Client: The target is the adenosine monophosphate-protein transferase SoFic, and the site is a helical patch with neighbouring loops.

Its sequence: MHEKIYKAFHQDISIDDYKELDELKKKFEGMKPFNEYEKDGLKSYDDAFLVRFTYESNAIEGSTLSLGDTELVLEGEFTPNNNQRLREIFSARGCADGCAYIEKELENDRKFTEDFIKDIHERTTLDCQPRIRGTYRIAPVYIQGSLTESVDPIQIRELIPTLLYAYENSDAHPIAKVAAFHAMFENIHPFQDGNGRTGRLILNYMLEKEGYPPIALKHDAKQDYKKSLEEWQVRGNPKMFLDVVKNYVLDELQERIRIITVTRETMKVLNMDLKYENSEKPMELDDDLEI

The starting 79-residue minibinder: VSEKLRFFMEALLNDGLGVIDEEDFDELAEMSDEDAIIEIYRKAKKIDSDSAYLARQYLRMLMKGLGKSTDVLDEIDRE

How do they meet?

Consultant: The structures are computed, not measured, and each change's effect is inferred from how a prediction scores the interface. Binder helix 1 touches target Thr79, Asn81 and Leu86, while helix 4 covers a surface including Leu86, Arg87, Phe90 and Gln129. Every change is made to the template, the best binder so far.

Client: The first mutant combines Asp50 to Gly with Tyr58 to Trp. Asp50 forms a salt bridge with target Arg87 and a hydrogen bond with Gln129; Tyr58 rests against Pro80, Leu86 and Phe90.

Consultant: It comes out behind in the prediction, with no reliable placement. Lost polar contacts or the larger ring could be responsible.

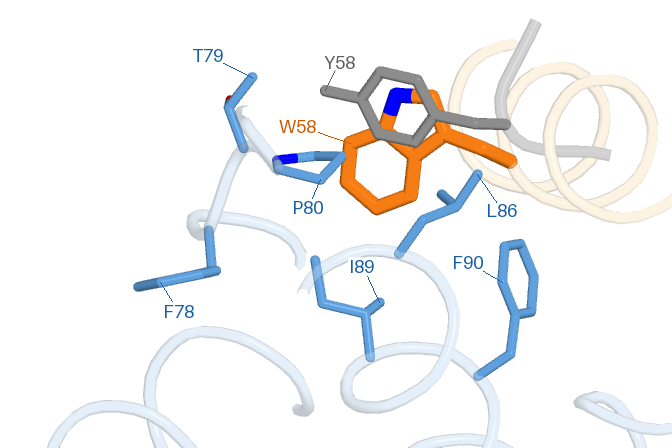
Tyr58 to Trp, with the old side chain gray, the new one orange, and target residues including Pro80, Leu86 and Phe90 blue. These views use one predicted model apiece and draw its polar contacts as dashes; the text counts only contacts that most of the models share.

Client: What about Lys4 to Tyr? The lysine grazes target Gly76 and Thr79.

Consultant: Predicted affinity decreases, and the binding arrangement is uncertain. Those light contacts don't explain why.

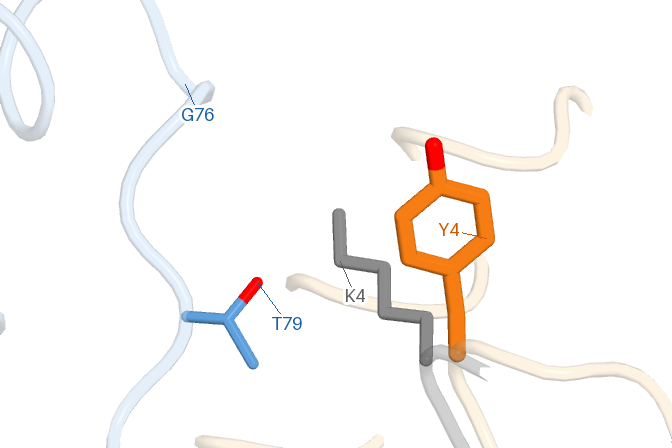
Lys4 to Tyr, overlaid on the template's pose, beside target Gly76 and Thr79.

Client: And Lys4 to Gln, with Ser51 to Thr? Ser51 just brushes target Asn83.

Consultant: The pair is inferior by the score and cannot be placed confidently. Either change could be the cause.

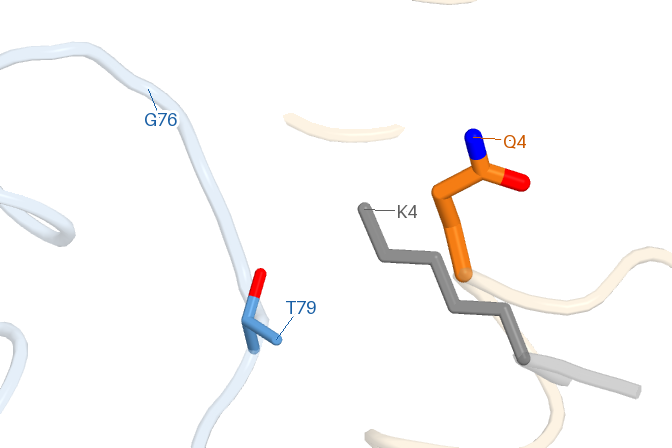
Lys4 to Gln beside target Gly76 and Thr79.

Client: Take Asp50 to Gln and Ser51 to Glu, where the binder meets target Arg87, Gln129 and Asn83.

Consultant: Predicted affinity increases, and this becomes the template. Gln50 gives up the salt bridge but hydrogen-bonds to the backbone of target Asp127 and Cys128 and lies against Gln129, which binder Tyr53 releases. Glu51 settles against target Asn83. Longer reach may help both, though their contributions aren't separated.

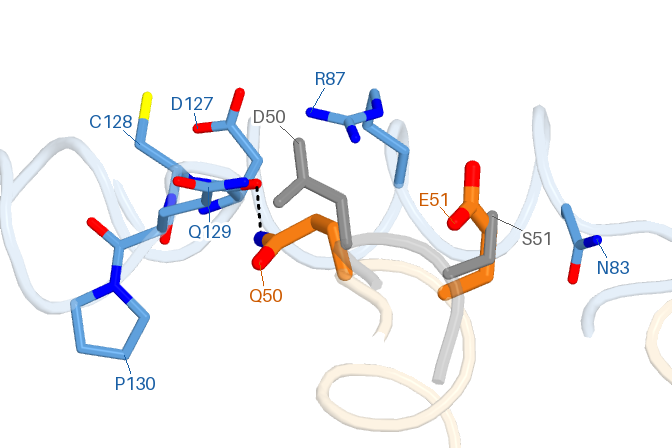
Asp50 to Gln and Ser51 to Glu among target Asn83, Arg87, Asp127, Cys128 and Gln129.

Client: What of Tyr58 to Pro, replacing the ring on target Pro80, Leu86 and Phe90?

Consultant: The modelled interaction gets much weaker, with no dependable pose. Proline removes the aromatic surface and probably disrupts helix 4.

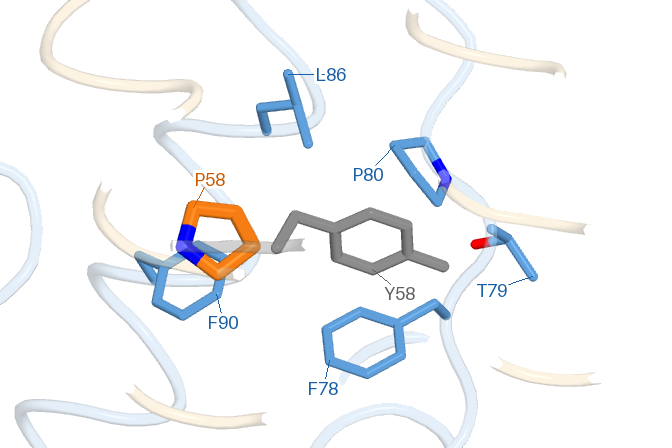
Tyr58 to Pro near target Pro80, Leu86 and Phe90.

Client: How about Phe7 to Asp with Glu30 to Asp? Phe7 lies against target Thr79 and Asn81; Glu30 has no consistent target contact.

Consultant: Predicted affinity is about level, so the template stays. Asp7 only skims Thr79, and binder Asp15 loses its contact and hydrogen bond with target Asn83. The ring seems dispensable here.

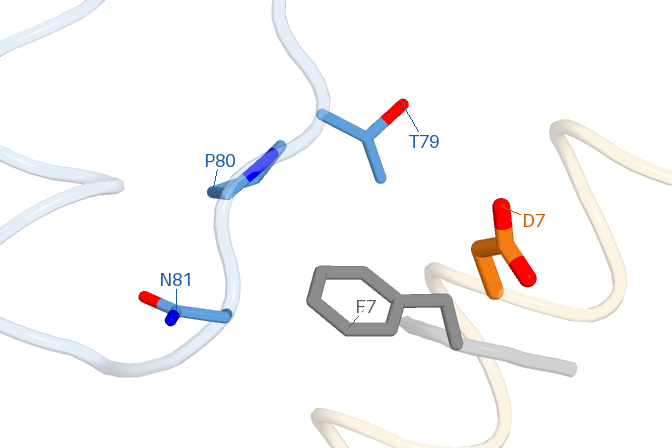
Phe7 to Asp beside target Thr79, Pro80 and Asn81.

Client: And Ala11 to Leu with Tyr58 to Leu? Ala11 touches target Asn81, and Tyr58 covers Pro80, Leu86 and Phe90.

Consultant: This falls far behind in the prediction, its placement unresolved. Leucine may replace the broad ring poorly, but position 11 could contribute too.

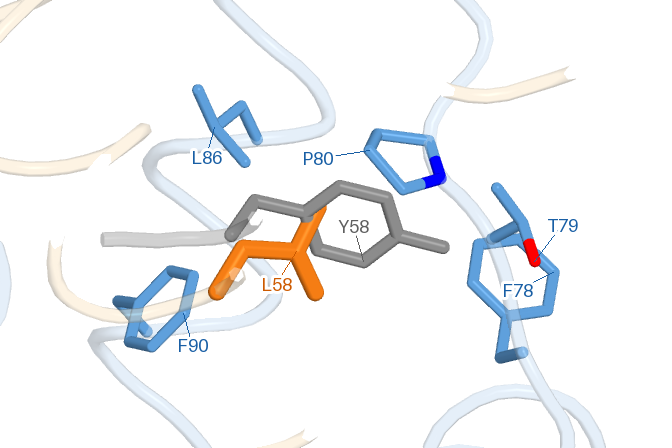
Tyr58 to Leu near target Pro80, Leu86 and Phe90.

Client: Phe8 now touches target Pro80 and Leu86. What does Phe8 to Tyr do?

Consultant: It is expected to hurt. Tyr8 keeps Pro80 but loses Leu86, perhaps because a hydroxyl suits that nonpolar spot poorly.

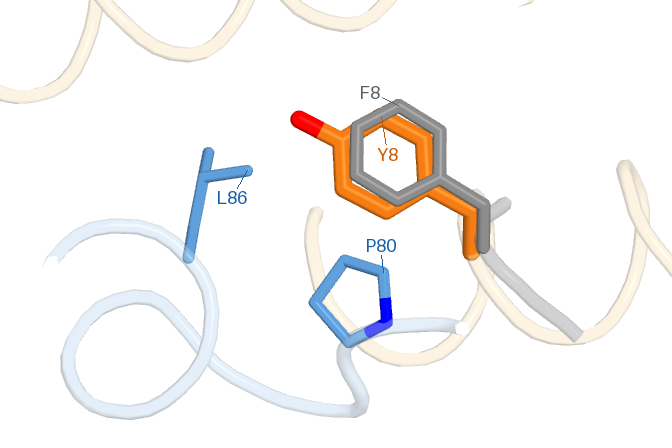
Phe8 to Tyr beside target Pro80 and Leu86.

Client: And Ala11 to Phe, at the contact with target Asn81?

Consultant: The modelled interaction gets stronger, and Phe11 joins the template. It spans target Asn81, Asn82, Asn83 and Leu86. Filling that space apparently outweighs losing binder Asp15's hydrogen bond to Asn83.

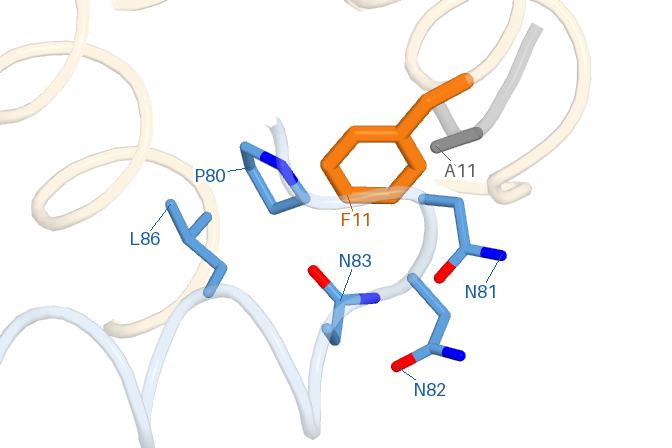
Ala11 to Phe among target Asn81, Asn82, Asn83 and Leu86.

Client: Consider Phe7 to Trp with Glu51 to Gly. Phe7 meets target Thr79 and Asn81, and Glu51 meets Asn83.

Consultant: Predicted affinity decreases sharply, and no trustworthy pose emerges. Tryptophan may crowd the target loop, or glycine may loosen helix 4 while removing a contact.

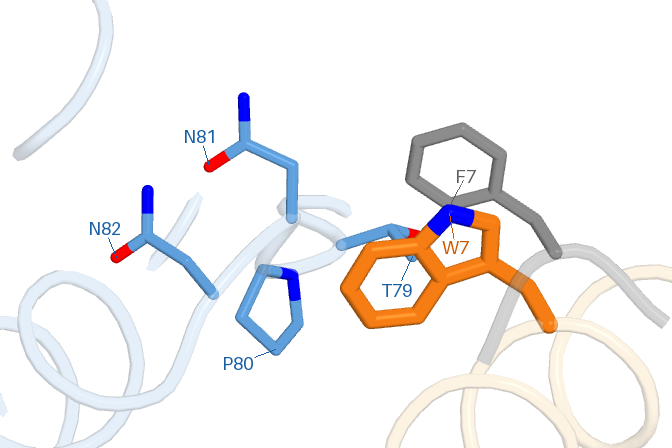
Phe7 to Trp beside target Thr79, Pro80 and Asn81.

Client: What about Arg42 to Ser, in helix 3, with no lasting target contact?

Consultant: It is roughly tied by the score and isn't kept. Serine doesn't engage the target either.

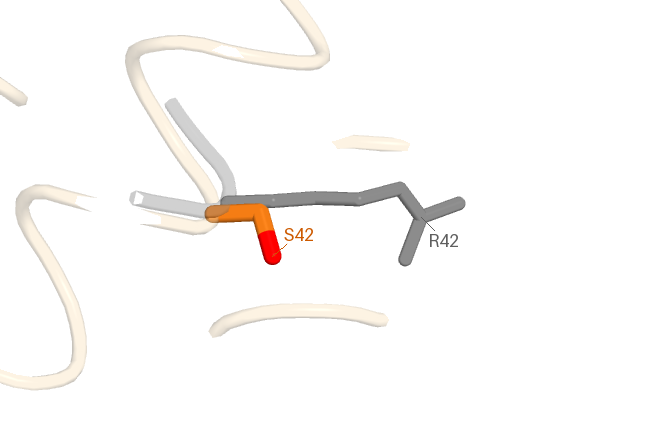
Arg42 to Ser, with no target residue close enough to draw.

Client: And Glu51 to Lys, against target Asn83?

Consultant: It is far inferior by the score. Lys51 still touches Asn83 and binder Tyr53 gains a hydrogen bond to target Arg133, but binder Phe11 loses target Leu86. Nearby target Arg87 probably repels the new positive charge.

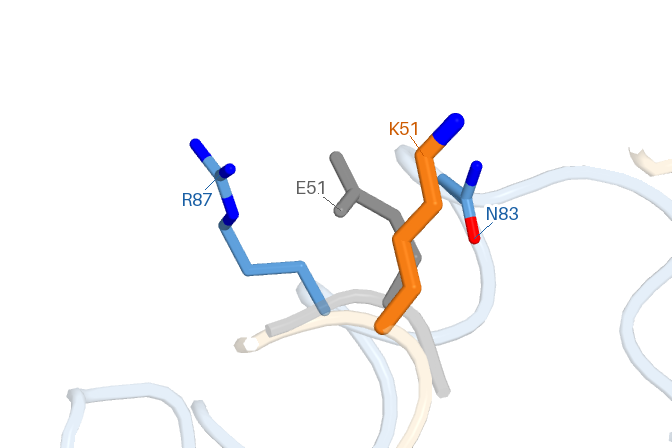
Glu51 to Lys beside target Asn83 and Arg87.

Client: Take Phe11 to Met with Gln50 to Asp. Phe11 covers target Asn81 through Asn83 and Leu86; Gln50 bonds to the backbone of Asp127 and Cys128.

Consultant: The modelled interaction gets weaker. Met11 gains target Pro80 at binder Phe8's expense but misses Asn83 and Leu86. Asp50 bonds to target Gln129 instead of that backbone. Either loss could matter.

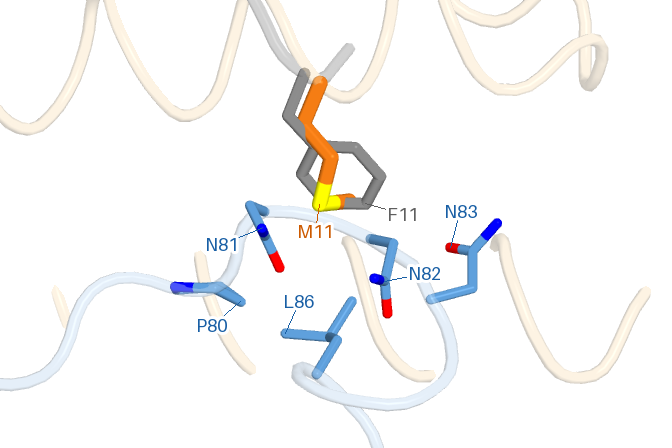
Phe11 to Met among target Pro80, Asn81, Asn82, Asn83 and Leu86.

Client: Leu54 sits against target Leu86, Arg87 and Phe90. How does Leu54 to Trp fare?

Consultant: It is expected to hurt badly. Trp54 hydrogen-bonds to target Asp127's backbone and leaves Phe90, while binder Tyr58 and Met61 pick up target Ile89. The bulk may shift how helix 4 sits.

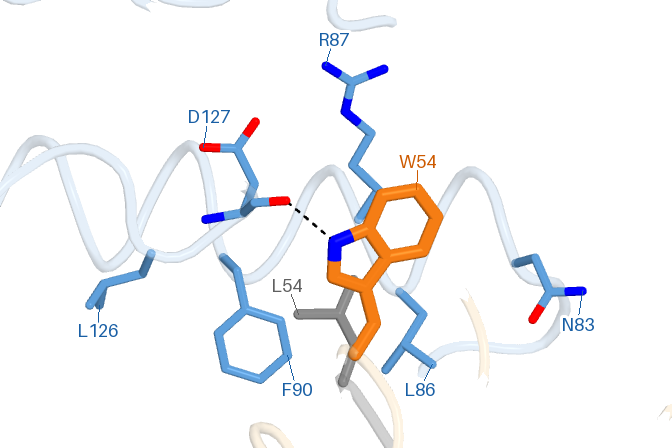
Leu54 to Trp among target Leu86, Arg87, Phe90 and Asp127.

Client: What of Phe11 to Ile with Tyr58 to Phe? Both old rings touch target Leu86, with Phe11 also on the asparagines and Tyr58 on Pro80 and Phe90.

Consultant: Predicted affinity decreases greatly, leaving the pose uncertain. Branched isoleucine may fit poorly, or the tyrosine hydroxyl may matter.

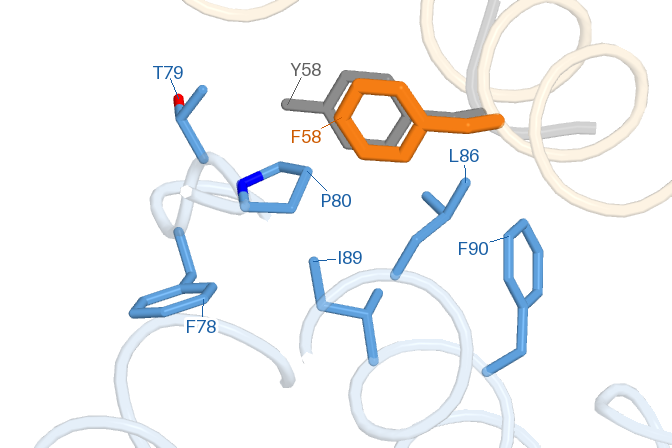
Tyr58 to Phe near target Pro80, Leu86 and Phe90.

Client: And Ala55 to Gln? The alanine scarcely reaches target Leu86.

Consultant: It comes out ahead in the prediction and becomes the template. Gln55 lies along Leu86 and hydrogen-bonds to target Asn83, as binder Asp15 does again. Binder Phe11 takes over target Pro80 from Phe8. A longer side chain with a polar tip seems to suit this mixed surface.

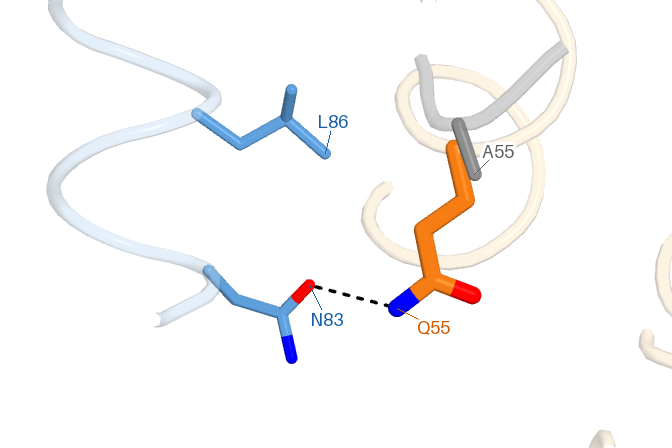
Ala55 to Gln beside target Asn83 and Leu86.

Client: What about Leu54 to Trp on this template, where leucine touches target Leu86, Arg87, Phe90 and Asp127?

Consultant: Again the modelled interaction gets much weaker. Trp54 keeps those neighbours and adds target Asn83 and a hydrogen bond to Asp127's backbone, while binder Phe11 loses target Pro80. The contacts alone don't explain the drop; crowding remains plausible.

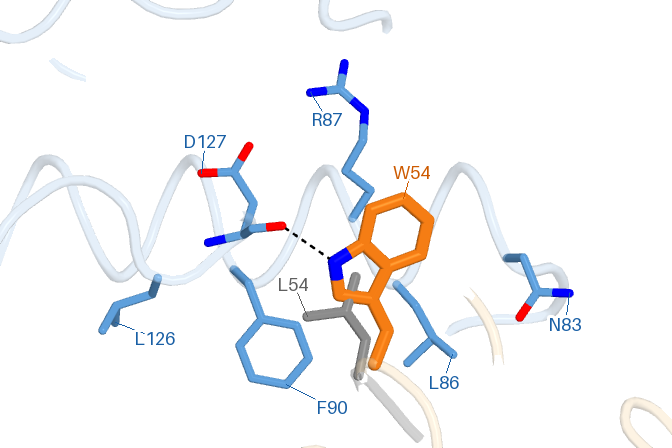
Leu54 to Trp among target Asn83, Leu86, Arg87, Phe90 and Asp127.

Client: Which design is best overall?

Consultant: The one carrying Ala11 to Phe, Asp50 to Gln, Ser51 to Glu and Ala55 to Gln. It is far superior to the start by the score, with a confidently predicted interface.

Its sequence: VSEKLRFFMEFLLNDGLGVIDEEDFDELAEMSDEDAIIEIYRKAKKIDSQEAYLQRQYLRMLMKGLGKSTDVLDEIDRE

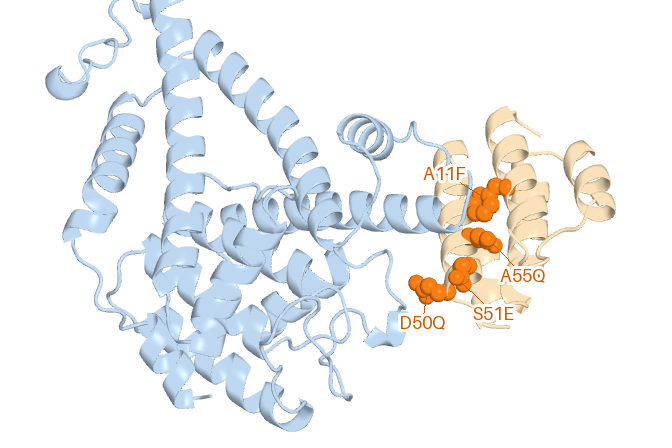
The final complex, with the target pale blue, the binder pale orange and changed side chains as orange spheres.

Client: So what does this target want?

Consultant: The predictions favor nonpolar cover over target Pro80, Leu86 and Phe90: an aromatic ring at binder position 11, a moderately sized leucine at 54, and tyrosine at 58, though only proline tests that position alone. Around it they favor long polar side chains, with Gln50 reaching target Asp127's backbone, Gln55 bonding to target Asn83, and Glu51 forming a salt bridge with target Arg87 in the final model. They also favor keeping binder Lys4 and Phe8, and avoiding positive charge at 51, tryptophan at 54 and proline at 58.